A minibinder against a bacterial transglycosylase SLT domain protein

The target was a bacterial protein with an SLT transglycosylase domain, a family known for cutting cell-wall peptidoglycan. Its binding site combined a stretch of exposed loop with the faces of neighbouring helices. All structures and outcomes described here were computed by a model, and none was measured.

Target sequence: MPRLRSNSLNASTAGGLVAYRVDQVRYFFYSMRPAALFGLFRYIASAAVAAITMIAASPASADACTGNVFTDAAALYQLDPDLLRAITWVESHGQPGAVGPRLADGHRAWGAAQINDVHLPELVSYGVTQRDLLNPCINLRLSAWVLANCIRAKGATWAAVGCYNTGPGSRNTTAQARYVRLVQHAYAGYRAQSAAALHDGRGQK

Starting binder sequence: MKMTEEEYAKRYAEIMEAFYQYYERNGFFGGDDDDDDDDEDEAELREIQKRYRDLQRRYNKQNFGIDQ

The 68-residue binder had two helices. The first ran from the target's Arg108 and Pro101, past His93, to Arg178 and Leu182. The loop after it reached Trp89 and the target helix bearing His185, while the second binder helix lay along the target loop from Ser92 to Val99. Each mutant was built on, and compared with, the best design so far, called the incumbent.

The first mutant was Glu5Met/Ile66Arg. Glu5, in the binder's first helix, formed a salt bridge with target Arg108, and Ile66, in the tail, grazed target Leu134. The modelled interface deteriorated sharply, and the start remained the incumbent. The model could not place this mutant reliably. Losing the charge pair was a plausible cause, though the swaps were not separated.

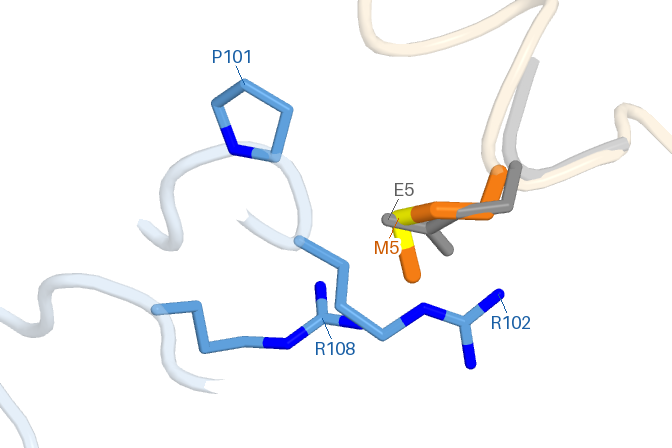
Glu5Met overlaid on the starting pose near Pro101, Arg102 and Arg108, with the old side chain gray, the new one orange and target residues blue. Throughout, dashed lines are the polar contacts of just the one model drawn; some don't hold up in repeat predictions, and the text doesn't count them.

Next came Tyr8Arg/Tyr20Gln/Gln68Val. In the first helix, Tyr8 hydrogen-bonded to the target's Val99 backbone and rested on Pro101, while Tyr20 lay against Arg178 and Leu182 and hydrogen-bonded to Arg181. The terminal Gln68 bonded to the backbone of target Gly97. By the model, this mutant was far less likely to bind, and it was dropped. No dependable pose emerged. Removing two aromatic rings probably cost packing, but no single swap could be blamed.

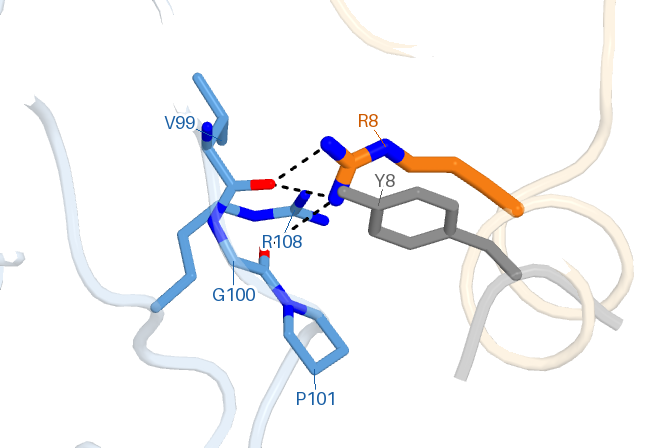
Tyr8Arg beside target Val99, Gly100, Pro101 and Arg108.

Ala9Met/Arg53Tyr/Phe64Ile altered both helices. Ala9 had brushed target Pro101, Arg53 had leaned on Gln95, and Phe64 had covered Val99 and Trp110. The modelled interface deteriorated badly, so the start was kept. With no trustworthy pose, the cause stayed open, although isoleucine may have been a poor substitute for a flat ring against tryptophan.

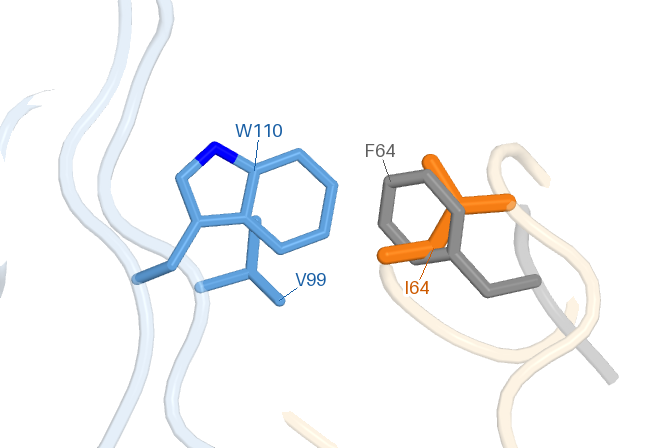
Phe64Ile beside target Val99 and Trp110.

Arg53Lys, on its own, changed the second-helix residue resting on target Gln95. The modelled interface was essentially unchanged, and the incumbent stayed. Lysine kept the positive charge but only skimmed Gln95, suggesting that the arginine's fuller contact contributed little.

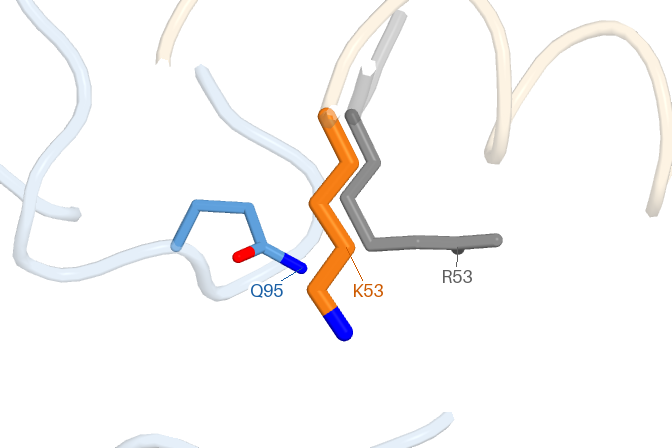
Arg53Lys beside target Gln95.

Glu5Leu returned to the glutamate paired with target Arg108. The mutant was much less likely to bind, by the model, and was discarded. Again there was no reliable placement, this time from one swap. Neither leucine nor methionine can pair with arginine, so the salt bridge appeared important to the starting design, and its loss might alone have explained the first mutant.

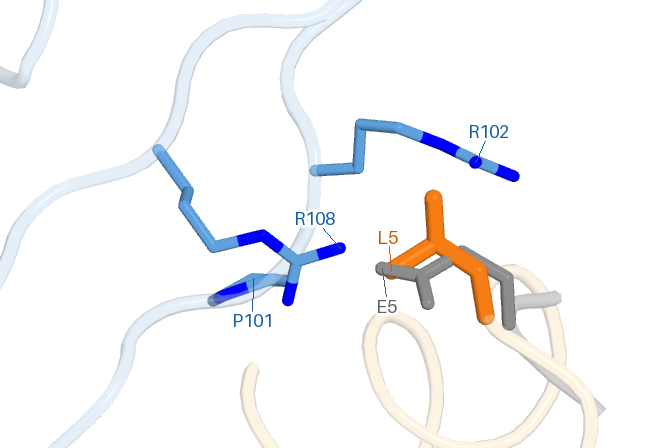
Glu5Leu overlaid on the starting pose near target Pro101, Arg102 and Arg108.

In Tyr12Met/Glu17Asp/Phe64Gln, the outgoing residues had all engaged the target: Tyr12 at Pro101, Glu17 in a salt bridge with Arg178, and Phe64 at Val99 and Trp110. The modelled interface deteriorated severely, leaving the start in place. The model settled on no convincing arrangement. The lost rings, the shorter reach of aspartate, or both could have been responsible.

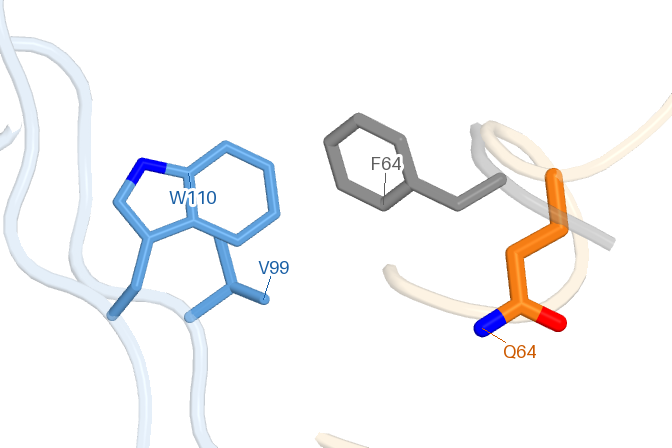
Phe64Gln overlaid on the starting pose near target Val99 and Trp110.

Leu45Phe changed a second-helix residue that had no consistent contact with the target. The modelled interface improved, and this mutant became the incumbent. Phe45 reached target Trp89, and the binder shifted, bringing its Met16 and Tyr23 against target His93 and its Phe28 against Leu182. The larger ring apparently bridged a gap to the tryptophan that leucine could not.

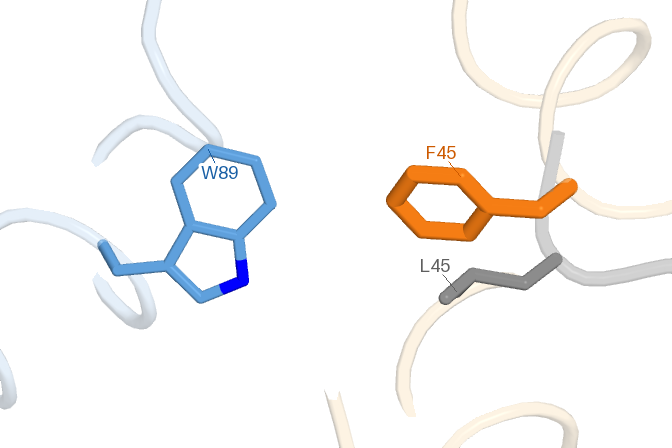
Leu45Phe beside target Trp89.

Tyr23Glu/Gln68Leu followed. In the shifted pose, Tyr23 hydrogen-bonded to target Trp89 and His93 and lay against the histidine, while Gln68 only grazed Gly97. The model rated the mutant more likely to bind, and both swaps were carried forward. Glu23 preserved the tyrosine's contacts, as suits a carboxylate facing ring NH groups, and Leu68 found a hydrophobic partner in target Leu134. The pose moved again: binder Tyr20 gained packing and a backbone hydrogen bond at Val90, and Phe28 traded Leu182 for Gly189. Met16 left His93, and Glu5 lost a bond to the Arg102 backbone. The credit could not be divided between the swaps.

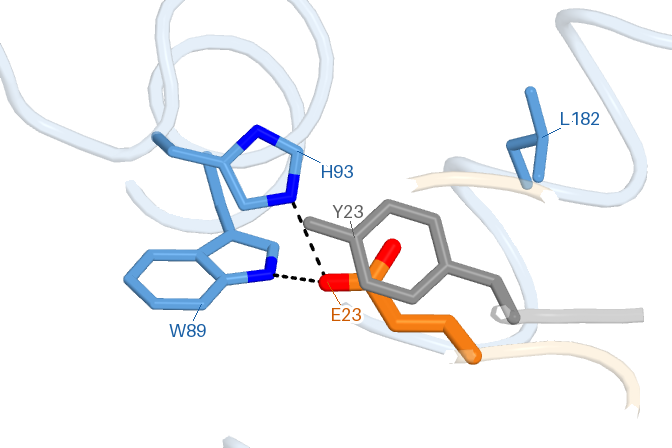
Tyr23Glu beside target Trp89, His93 and Leu182.

Tyr52Phe removed the hydroxyl from a second-helix ring lying on target Ser92 and Gln95. The modelled interface improved, making this the new incumbent. Phe52 kept those contacts and added Ala98, while binder Ile66 met target Arg131. The hydroxyl had made no hydrogen bond to the target, and the ring may have seated more snugly without it.

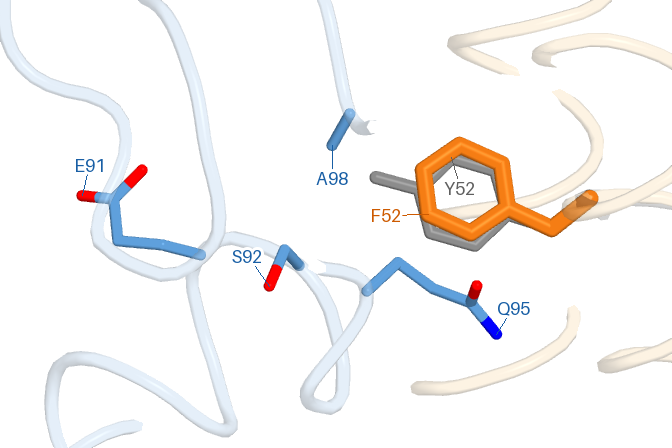
Tyr52Phe beside target Glu91, Ser92, Gln95 and Ala98.

Phe52Trp then enlarged that ring, which spanned target Ser92, Gln95 and Ala98. By the model, binding was about as likely as before, and phenylalanine was retained. Trp52 touched the same residues and added a hydrogen bond to the Ser92 backbone, but binder Phe45 lost contact with target His93. The gain and loss may have cancelled.

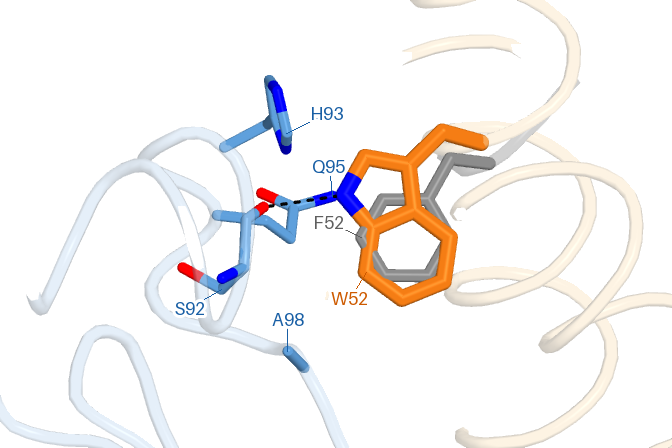
Phe52Trp beside target Ser92, His93, Gln95 and Ala98.

Tyr12Ser replaced a first-helix tyrosine that now covered target Gly100 and Pro101 and hydrogen-bonded to Gln114. The modelled interface deteriorated greatly, and the swap was rejected. Ser12 made no lasting contact with the target. It still had a hydroxyl, but evidently lacked both the reach to deliver it and a flat surface to lay over the loop.

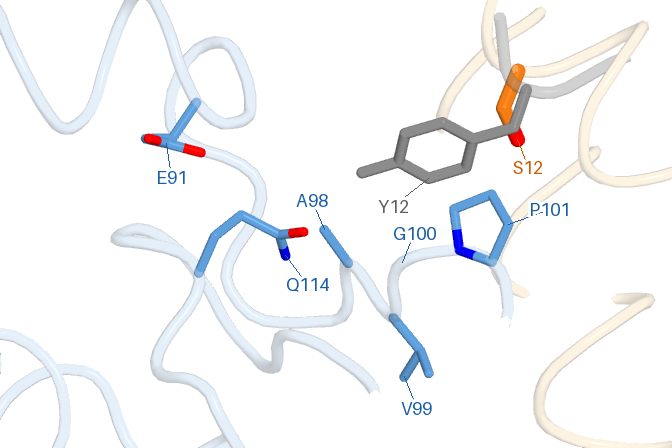
Tyr12Ser beside target residues including Gly100, Pro101 and Gln114.

The next mutant was Tyr8Met/Gln56Val/Phe64Val. Tyr8 and Gln56 both hydrogen-bonded to the target's Val99 backbone, while touching Pro101 and Ala98 respectively, and Phe64 spanned Val99 and Trp110. It came out far less likely to bind in the model, so the incumbent held. Met8 still touched Pro101, Val56 Ala98 and Val64 Trp110, but all three had let go of Val99. A new bond from the binder's Phe29 backbone to target Gln193 did not compensate. The shared loss pointed to Val99 as an anchor, without singling out one swap.

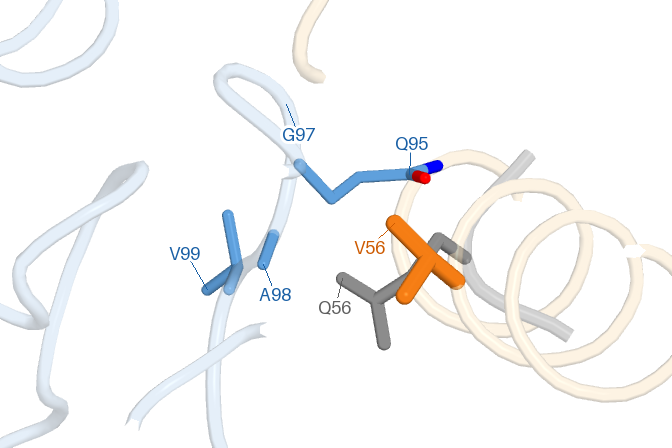
Gln56Val beside target Gln95, Gly97, Ala98 and Val99.

Gly27Asn put a side chain on a binder loop residue that only brushed target His185. The modelled interface deteriorated, and glycine stayed. Asn27 touched His185 no more firmly, but other contacts rearranged. Binder Phe29 gained His185 and Ala186, Phe28 lost Gly189 and Tyr190, and Glu23 no longer lay against His93. Glycine's backbone freedom may have helped the loop position its hydrophobic side chains.

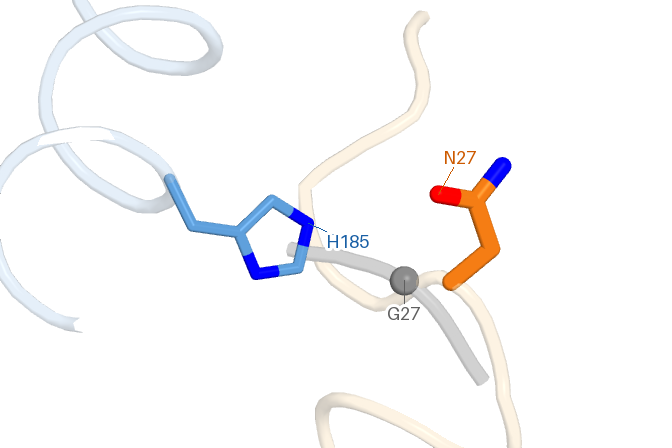
Gly27Asn beside target His185.

Phe52Leu put an aliphatic side chain in place of the ring over target Ser92, Gln95 and Ala98. Binding became much less likely, by the model, and Phe52 was kept. Leu52 reached only Gln95. The first helix also loosened, with binder Tyr12 losing Gly100 and Gln114, and Tyr20 its packing against Val90. Since tyrosine, phenylalanine and tryptophan had all served here, the position seemed to need a broad aromatic face, with hydrophobicity alone insufficient.

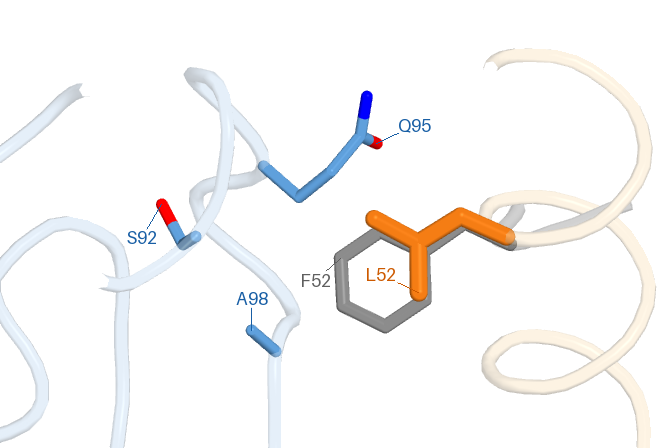
Phe52Leu beside target Ser92, Gln95 and Ala98.

Ala13Tyr/Phe28Met/Ala43Lys combined a swap in each helix with one in the loop. Neither alanine had a regular target contact, whereas Phe28 lay against target Trp89, Ala186, Gly189 and Tyr190. The modelled interface improved, and the triple mutant took over as incumbent. Tyr13 joined the rings around target Pro101, while Lys43 made no persistent contact. Met28 kept Trp89, Ala186 and Gly189 and exchanged Tyr190 for His185, and binder Phe29 gained Gly189, Tyr190 and Gln193. Extra cover on the proline could have helped, as could a flexible methionine making room for Phe29, but neither was tested alone.

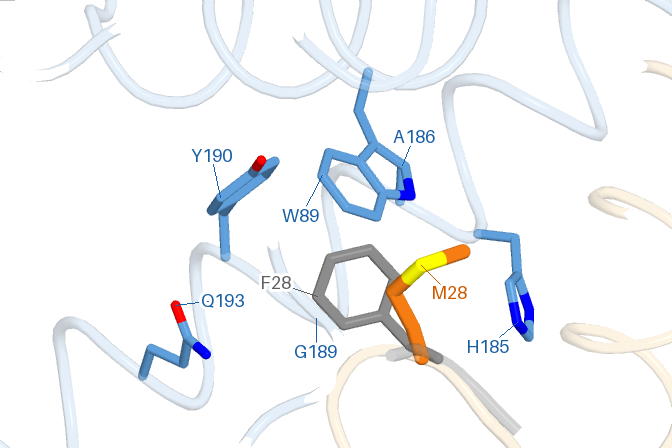
Phe28Met beside target Trp89, His185, Ala186, Gly189, Tyr190 and Gln193.

In Tyr20Pro/Arg53Lys, the outgoing tyrosine had hydrogen-bonded to the target's Val90 backbone and nestled among Val90, His93 and Leu182, while the arginine merely skimmed Gln95. The model judged the mutant less likely to bind, and it was not adopted. Pro20 had no stable target contact, and Lys53 still skimmed Gln95. The binder shifted, its Gln56 gaining Gly97 as Glu23, Met28 and Phe29 lost packing against His93, Gly189 and Gln193 respectively. Arg53Lys had been neutral in the starting design, so the likelier cause was proline, which removed the ring and tends to disrupt helices.

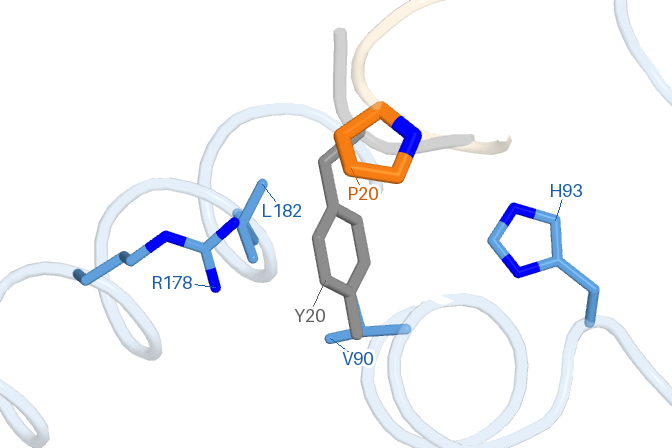
Tyr20Pro beside target Val90, His93, Arg178 and Leu182.

The best design overall therefore carried Ala13Tyr/Tyr23Glu/Phe28Met/Ala43Lys/Leu45Phe/Tyr52Phe/Gln68Leu. By the model, it was far more likely to bind than the start, and its interface was predicted with confidence.

Final binder sequence: MKMTEEEYAKRYYEIMEAFYQYEERNGMFGGDDDDDDDDEDEKEFREIQKRFRDLQRRYNKQNFGIDL

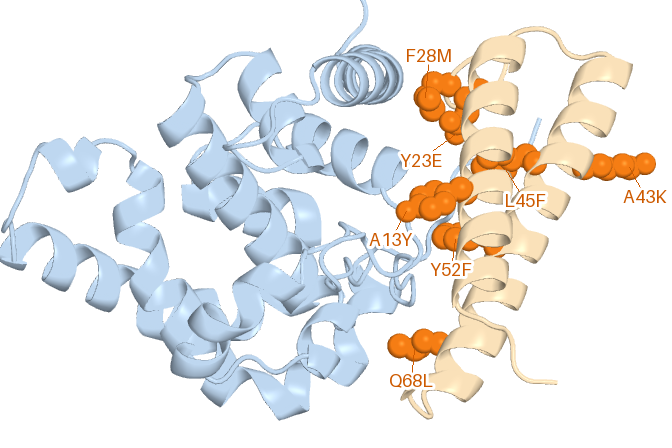
The final complex, with the target pale blue, the binder pale orange and side chains that differ from the start shown as orange spheres.

The predictions favored a binder that laid aromatic rings along this target's exposed loop and secured them with polar contacts. Single swaps gave the clearest support: an acidic residue at binder position 5 for target Arg108, tyrosine at 12 for Gly100, Pro101 and Gln114, phenylalanine at 45 for Trp89, and phenylalanine or tryptophan at 52 for Ser92, Gln95 and Ala98. Glycine was preferred to asparagine at 27, while 53 accepted arginine or lysine.

Combined swaps suggested, less firmly, keeping binder Tyr8, Gln56 and Phe64 on target Val99, Tyr20 at Val90, and Glu17 opposite Arg178. The favored design also placed Tyr13 on Pro101, Glu23 at Trp89 and His93, Met28 and Phe29 against the helix around Gly189, and Leu68 on Leu134. The changes to avoid, by the model, were a hydrophobic residue at 5, a small one at 12, leucine at 52, and probably proline at 20 or any combination that gave up the hydrogen bonds to the target's Val99 backbone.